Biochemist: A lone phenylalanine sits amid the mostly helical site on our target, the transposase IS30-like HTH domain-containing protein from Liquorilactobacillus. The target sequence is: MTGDQSSITYSERIKIETFCELGLTNIQMAERLKRSPSTISYELSRCQPYQAELAQTTGSATQTTSH

The starting antibody Fv, numbered sequentially along each chain, is: VH: EVQLQESGPSLVKPSQTLSLTCSVTGDSSTDFFWNWIRKFPGNKLEYMGYIRYGRSTHYSPSLKSRISITRDTSKNQHYLQLNSVTSEDTATYYCASTSTLDAISFQYWGQGTTLTVSS VL: DIVMTQSHKFMSTSVGHRVSITCKASQDVKLKLAWYQQKPGQSPKLLIYWLSDRYTGVPDRFTGSGSGTDFTLTISNVQSEDLADYFCQQYHKKRLTFGGGTKLEIK

Predicted structure:
């Protein structure tokens, strides 16, 4: 089990995608995943709207997708 | 921490409207998905639908023409209406809630109320 | 609809043994799988969500595992109070569906 400094896992990305669909804030997501809010904010910037499969395959935190 | 209790009639005649109330106590500040699930005499569970606080409803397609889920936030109650019932609607009805923080899994359940549709 | 199938309606075991209850989905549920326990005369209680996360207060002898479409609830060191119906449920699609249930009997 990795600490809060490790890379976001695929399982965590699925949870983040679900939290986005439910309208949770970055702070609420960070609390649930035991990650920093900045880690969540960086992860969310990988694509918009957030999609776990796309975020998993991108190397850049700034990519935006049309939904 | 959240407690749910179903209330309503135990017997309804065919073609009538089934109306049930779910009363929520114990944690009045939490926003949840407010769900209805029923269990048929054969032990099969069926998801009926939800209402979200201030957002939207979702209904199972098989029930969509007959179902309505509504909420009174001041009373912390939500309601199930099912129109044009038949004997196939005989079941134990549960209200259940899903925390917005824990995805859509049913964390809290009422005790259930058995409703019979009989002519 | 995603059809959830629990192929064994009844299973029997003894206290202290291990039992595995299986559930199969008709398509990938993306880790969005839950297990419920319903003891006689009681309402269902959440055991596992997110495939393998135990809900608060659930003993660690209950474990969820699996992948994509094949899921298992394992109960190690079975106790007499584990007599119940066990249901899987997917929440990947808004049309939430349940497995048909598995009744666990303790000899």
């Amino acid at each position: 089990m990795t600490g809060d400094q490790s890379s976001i896992t695929y399982s965590e990305r699925i949870k983040i995608e679900t939290f986005c669909e439910l309208g949770l804030t970055n702070i609420q997501m960070a609390e649930r995943l035991k990650r920093s809010p900045s880690t969540i904010s960086y992860e969310l910037s990988r694509c918009q709207p957030y999609q776990a499969e796309l975020a998993q395959t991108t190397g850049s935190a700034t990519q935006t997708t049309s939904h | 921490e959240v407690q749910l209790q179903e209330s309503g009639p135990s017997l309804v005649k065919p073609s009538q409207t089934l109306s049930l109330t779910c009363s929520v106590t114990g944690d009045s500040s939490t926003d949840f998905f407010w769900n209805w699930i029923r269990k048929f005499p054969g032990n099969k569970l069926e998801y009926m639908g939800y209402i979200r606080y201030g957002r939207s409803t979702h209904y199972s397609p098989s029930l969509k023409s007959r179902i309505s889920i509504t909420r009174d936030t001041s009373k912390n109650q939500h309601y199930l209406q099912l129109n044009s019932v038949t004997s196939e609607d005989t079941a134990t009805y549960y209200c259940a809630s899903t925390s917005t923080l824990d995805a859509i899994s049913f964390q809290y359940w009422g005790q259930g109320t058995t409703l019979t549709v009989s002519s | 609809d995603i059809v959830m199938t629990q192929s064994h309606k009844f299973m029997s075991t003894s206290v202290g043994h291990r039992v595995s209850i299986t559930c199969k989905a008709s398509q990938d549920v993306k880790l969005k799988l839950a297990w419920y326990q319903q003891k006689p005369g009681q309402s269902p209680k959440l055991l596992i969500y997110w495939l393998s996360d135990r809900y608060t207060g659930v003993p660690d002898r209950f474990t969820g595992s699996g992948s994509g479409t094949d899921f298992t609830l394992t109960i190690s060191n079975v106790q007499s109070e584990d007599l119940a119906d066990y249901f899987c449920q997917q929440y990947h699609k808004k049309r939430l569906t349940f497995g048909g249930g598995t009744k666990l009997e303790i000899k």

Structural biologist: Every structure and binding effect here is predicted, and none is measured. Initially, VH F33 and R52 meet target L22, while VH L101 and D102 engage target R32. VL CDRs L1 and L2 lie along the helix from target S11 to T18.

Biochemist: So if I introduce VH R52Y with VL K30I/Y49E, does binding go down?

Structural biologist: Yes, it is predicted to drop. In CDR-H2, R52 hydrogen-bonds to the backbone of target L22; in CDR-L1, K30 forms a salt bridge with target E53. Framework Y49 has no steady contact. The variant has no reliable pose, so the cause is unresolved.

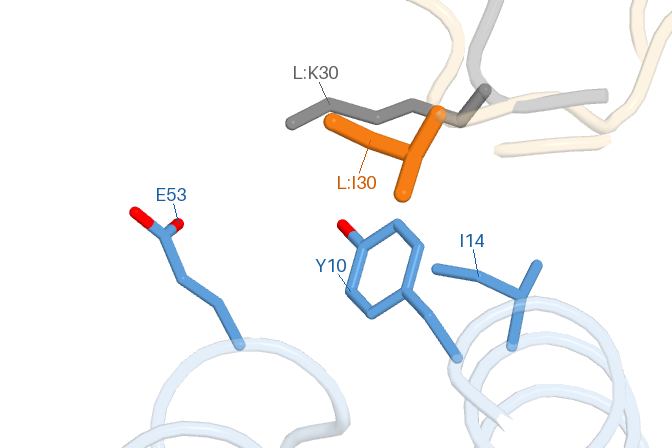
VL K30I near target Y10, I14 and E53, with the old side chain gray, the new one orange and target residues blue. Throughout, dashed lines are the polar contacts of just the one model drawn; only those that persist from model to model count as bonds in the text.

Biochemist: What does VH R52P with VL K30G/D53V do to affinity?

Structural biologist: It lowers predicted affinity sharply. Proline cannot donate R52's hydrogen bond, and the VL mutations remove salt-bridge partners for target E53 and K15. Those losses may add up, though the pose is too uncertain to tell.

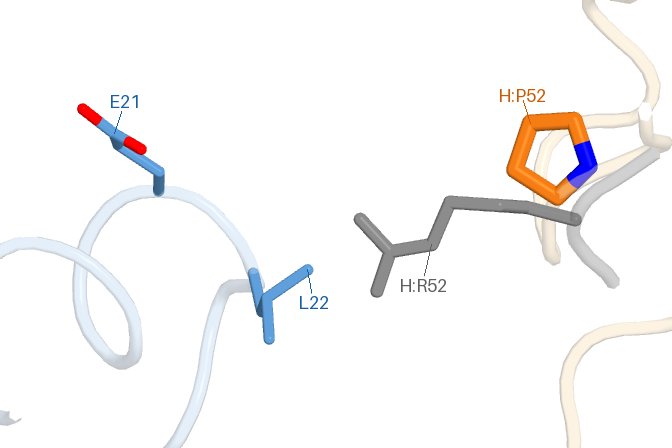
VH R52P near target E21 and L22, overlaid on the earlier pose.

Biochemist: Choose one label for VH A103K with VL K30R/W50N: beneficial, detrimental or neutral.

Structural biologist: Strongly detrimental, by prediction. In CDR-H3, A103 grazes target T18 and L22, while VL W50 rests against target K15 and T18. Arginine preserves K30's charge, so I suspect the lost ring or a lysine beside greasy L22, but no dependable pose emerges.

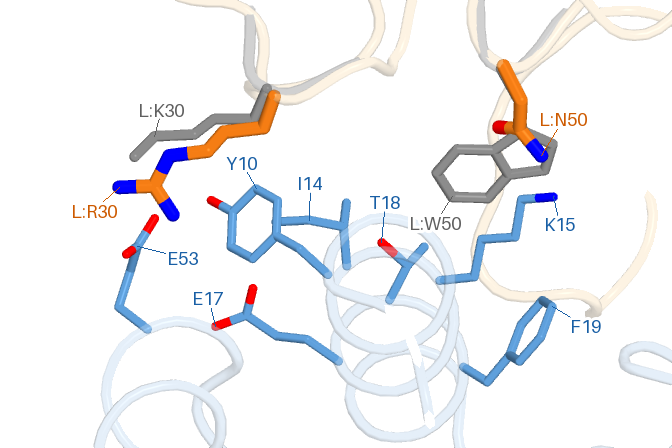
VL W50N/K30R near target K15, T18, F19 and E53, overlaid on the earlier pose.

Biochemist: If I introduce VL K30I/L31I, does binding fall?

Structural biologist: No, predicted binding holds steady. I30 trades the salt bridge to target E53 for packing on I14, and I31 keeps leucine's contacts with target S11 and I14. That bridge looks replaceable. The starting design remains the incumbent.

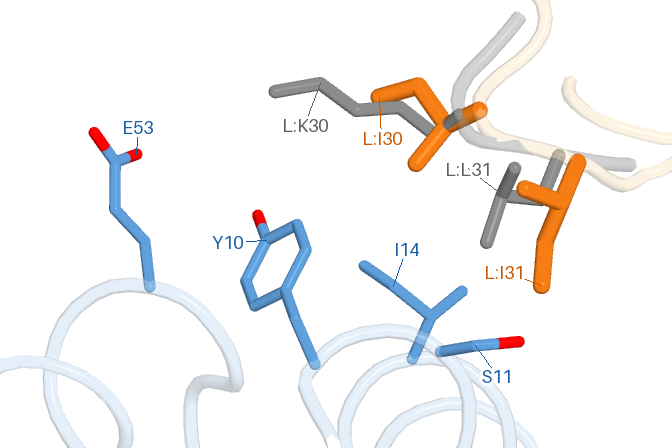
VL L31I/K30I beside target S11, I14 and E53.

Biochemist: What do VH R55L/L101H and VL Y49F do?

Structural biologist: Nothing meaningful to computed affinity. VH 55 and VL 49 lack steady contacts before and after. L101 packs against target Q28 and R32, with a backbone hydrogen bond to R32; histidine merely brushes F19. Those leucine contacts seem dispensable here.

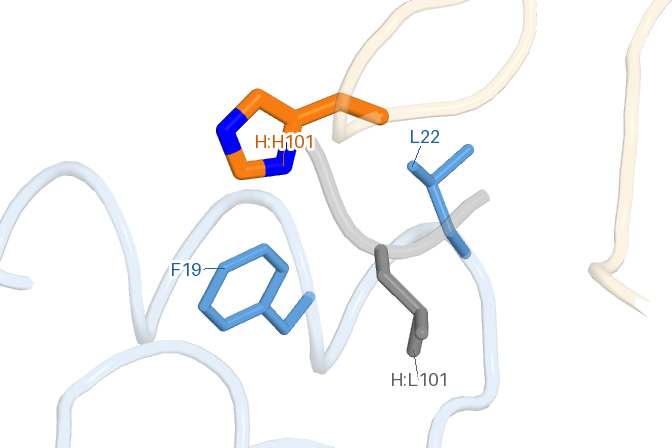
VH L101H near target F19 and L22, with the old binder overlaid on the new pose.

Biochemist: Your label for VH F33Y/L101N?

Structural biologist: Detrimental in the prediction. F33, in CDR-H1, leans on target L22, where an added hydroxyl might fit poorly, and asparagine replaces the leucine against target Q28 and R32. Without a trustworthy pose, I can't separate the two.

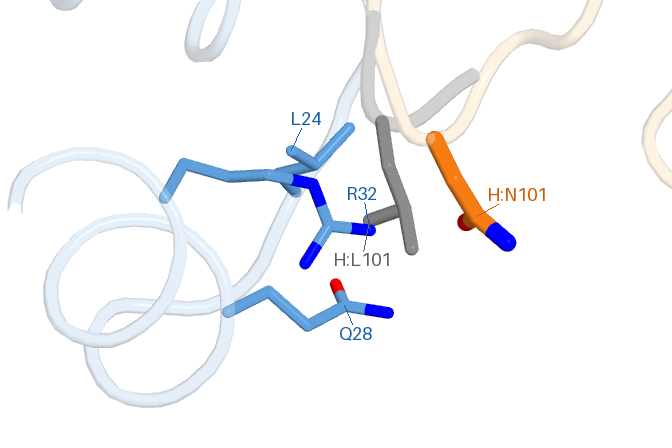
VH L101N near target L24, Q28 and R32.

Biochemist: With VH L101Y and VL K30Y/L31I, does binding go down?

Structural biologist: No, it is expected to stay level. Y101 keeps target Q28 but loses R32. Y30 exchanges the E53 bridge for packing on target I14, and I31 additionally reaches target K15. Gains and losses may cancel.

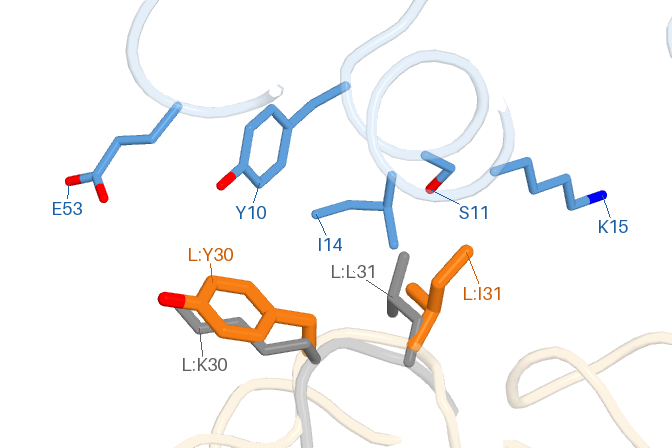
VL L31I/K30Y beside target S11, I14, K15 and E53.

Biochemist: How do VH R55L/D102W and VL K30W affect affinity?

Structural biologist: They lower it in the model. R55 has no steady partner, but D102 and K30 give up bridges to target R32 and E53 for bulky rings. Crowding is conceivable, though the model cannot place this variant confidently.

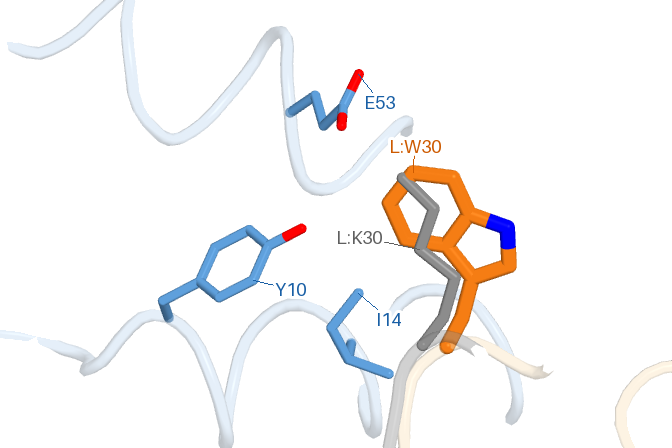
VL K30W near target Y10, I14 and E53.

Biochemist: Which label fits VH L101W/D102G with VL L31H?

Structural biologist: Detrimental, as computed. Both VH residues holding target R32 change, and a polar ring replaces the leucine against target S11 and I14. Disturbing both patches may be too much, but there is no firm pose to check.

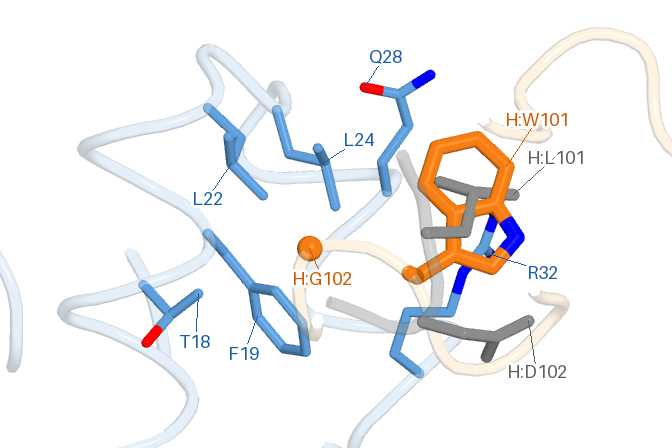
VH L101W/D102G near target F19, L24, Q28 and R32.

Biochemist: If I introduce VH L101Y with VL K30N/L31Q, does binding drop?

Structural biologist: Yes, steeply in the prediction, and the pose becomes uncertain. Y101 is tolerated alongside VL Y30/I31, so suspicion falls on the VL pair. Their polar amides plausibly suit hydrophobic target I14 poorly, and asparagine cannot replace the E53 salt bridge.

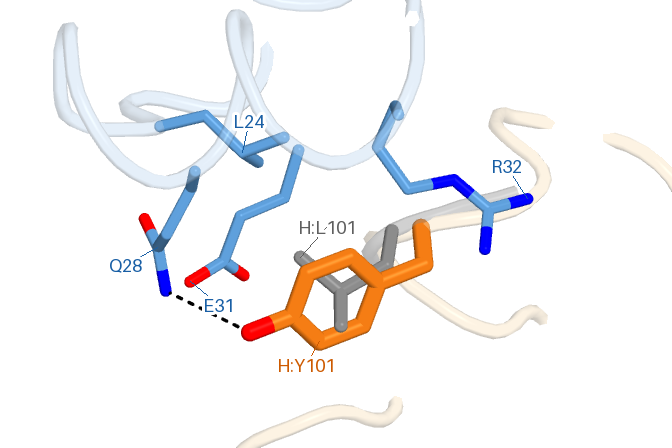
VH L101Y near target L24, Q28 and R32.

Biochemist: What does VH L101G/D102T do to affinity?

Structural biologist: Predicted affinity barely moves. Glycine only skims target R32, and threonine loses the salt bridge without finding a steady partner. Apparently this part of the original CDR-H3 contributes little overall.

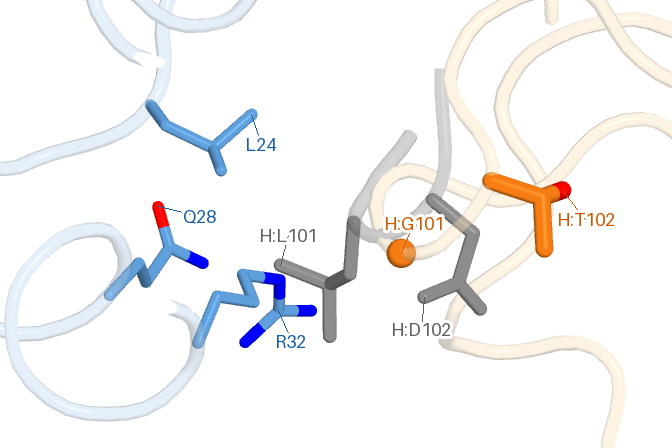
VH L101G/D102T near target Q28 and R32.

Biochemist: Choose a label for VH T100V with VL L31I.

Structural biologist: Beneficial, by prediction, and this becomes the incumbent. T100 hardly reaches target L22 and L24; valine, with a methyl replacing the hydroxyl, packs on L22. I31 adds target K15 to S11 and I14, and VL K30 now touches I14 too. Earlier neutral trials include L31I, which hints at valine's importance without isolating it.

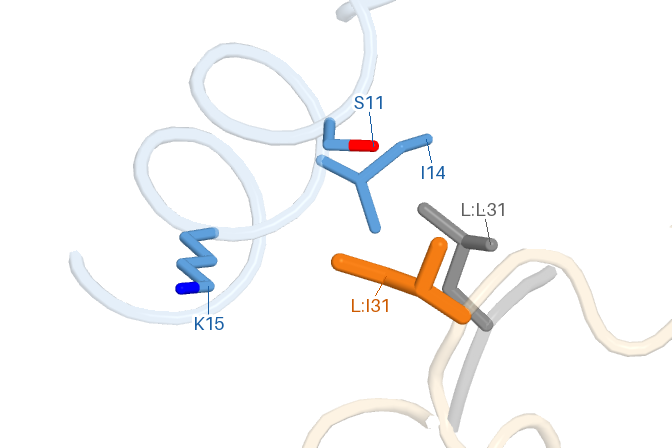
VL L31I beside target S11, I14 and K15.

Biochemist: On that incumbent, does VH V100Y with VL K30Y/K32R reduce binding?

Structural biologist: No, predicted binding rises, and all three carry forward. The pose shifts. Y100 leaves target L22 to pack on R32 and bond to it through the backbone. Y30 drops the E53 bridge and covers target Y10 and I14. VL R32 keeps lysine's I14 packing and T18 hydrogen bond, adding a salt bridge to target E17, perhaps through its longer reach.

Meanwhile, VH F33 and A103 gain target L24, VH D31 hydrogen-bonds to target Q28, and VH D102 loses its bridge. The credit belongs to the combination.

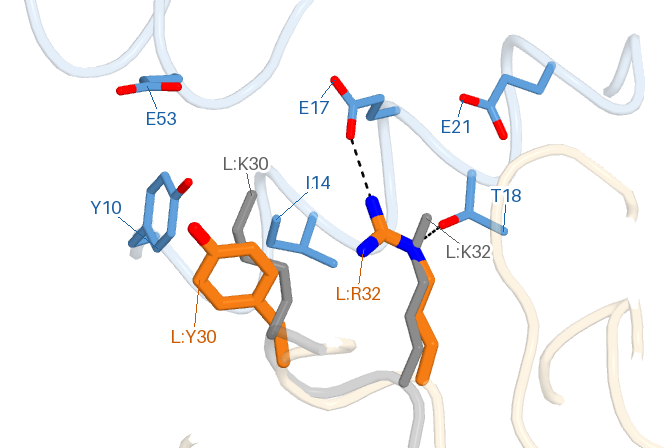
VL K32R/K30Y beside target Y10, I14, E17 and T18.

Biochemist: What do VH L101W/A103V and VL Y91G do to affinity?

Structural biologist: They raise it in the model, making a new incumbent. L101 by now scarcely meets target R32; tryptophan lies against R32 and K34, whose long side chains suit a broad ring. V103 adds target L22 to alanine's F19 and L24.

In CDR-L3, G91 surrenders tyrosine's T18 packing and E21 hydrogen bond, but VH I104 picks up target T18 and the VL K93 backbone bonds to target E21. Glycine may make room. L101W also appears in an earlier losing trial, so context probably matters.

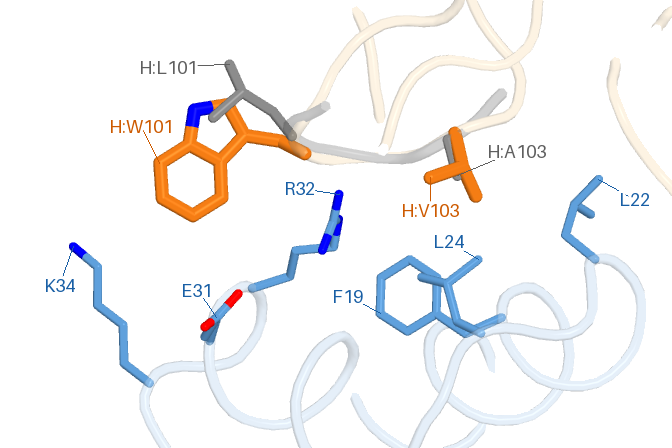
VH A103V/L101W beside target F19, L22, L24, R32 and K34.

Biochemist: And the label for VH V103Y with VL K94Y?

Structural biologist: Strongly detrimental, as modelled. Y103 contacts target T18 and L22, losing valine's F19 and L24, while Y94 only grazes E21 and the L22 that lysine packs against. The pose moves: VH Y100 and W101 find L24, and W101 also F19, but Y100 releases target R32 and VH Y50 leaves L22. The new rings may be too bulky.

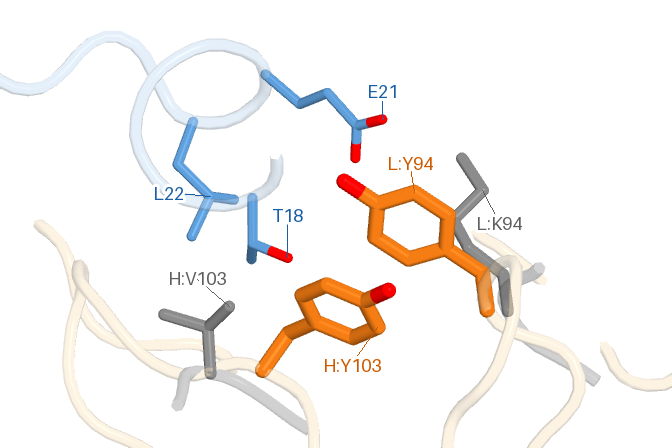
VH V103Y and VL K94Y near target T18, E21 and L22, with the old binder overlaid on the new pose.

Biochemist: If I introduce VH Y100S/I104V, does binding go down?

Structural biologist: Yes, the predicted fall is large. Serine loses tyrosine's packing and backbone bond to target R32, barely reaching it. Valine falls short of target T18, and VH W101 slips off target K34. Both smaller side chains probably leave gaps.

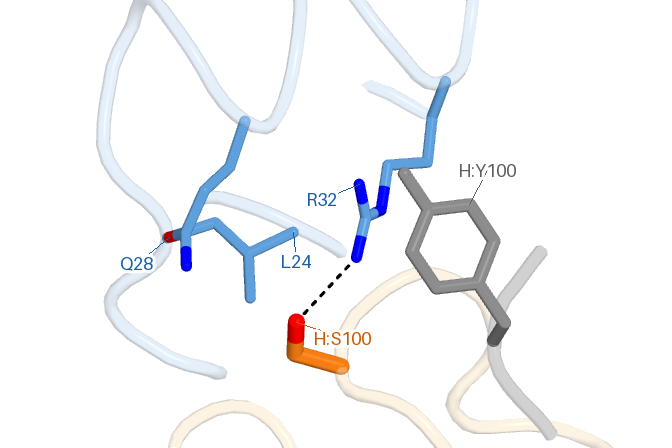
VH Y100S near target L24, Q28 and R32, with the old binder overlaid on the new pose.

Biochemist: Which design is best overall?

Structural biologist: The incumbent carrying VH T100Y/L101W/A103V and VL K30Y/L31I/K32R/Y91G. It has a confidently modelled interface and far better predicted binding than the start: VH: EVQLQESGPSLVKPSQTLSLTCSVTGDSSTDFFWNWIRKFPGNKLEYMGYIRYGRSTHYSPSLKSRISITRDTSKNQHYLQLNSVTSEDTATYYCASTSYWDVISFQYWGQGTTLTVSS VL: DIVMTQSHKFMSTSVGHRVSITCKASQDVYIRLAWYQQKPGQSPKLLIYWLSDRYTGVPDRFTGSGSGTDFTLTISNVQSEDLADYFCQQGHKKRLTFGGGTKLEIK

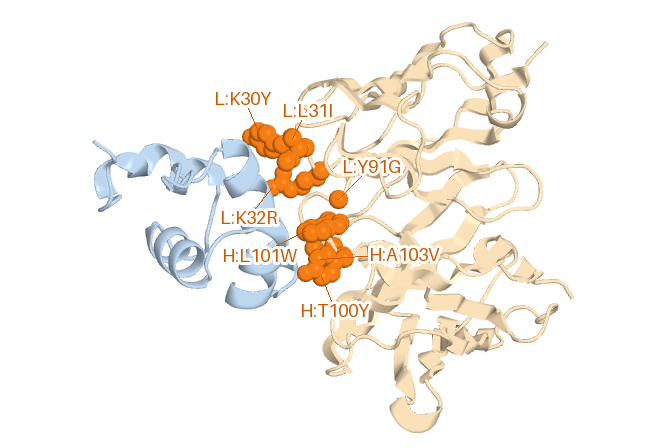
The final complex, target pale blue and binder pale orange, with side chains that differ from the start as orange spheres.

Biochemist: What does this target want from a binder?

Structural biologist: The predictions favor hydrophobic cover over target F19, L22 and L24, from compact VH V103 and aromatic F33 and Y50, with VH R52 bonding to the target's L22 and G23 backbone. Target R32 and K34 suit rings at VH 100 and 101.

Along the helix, they favor tyrosine at VL 30 and isoleucine at VL 31 around target I14, arginine at VL 32 for E17 and T18, and VL W50 and VH I104 against T18, alongside glycine at VL 91. The original bridges to target E53 and R32 look expendable.

They disfavor combinations that put polar residues at VL 31, replace VH R52 or VL W50, place lysine or tyrosine at VH 103, or shrink VH Y100 and I104 together. Since the mutations come in groups, each single-position preference remains an inference.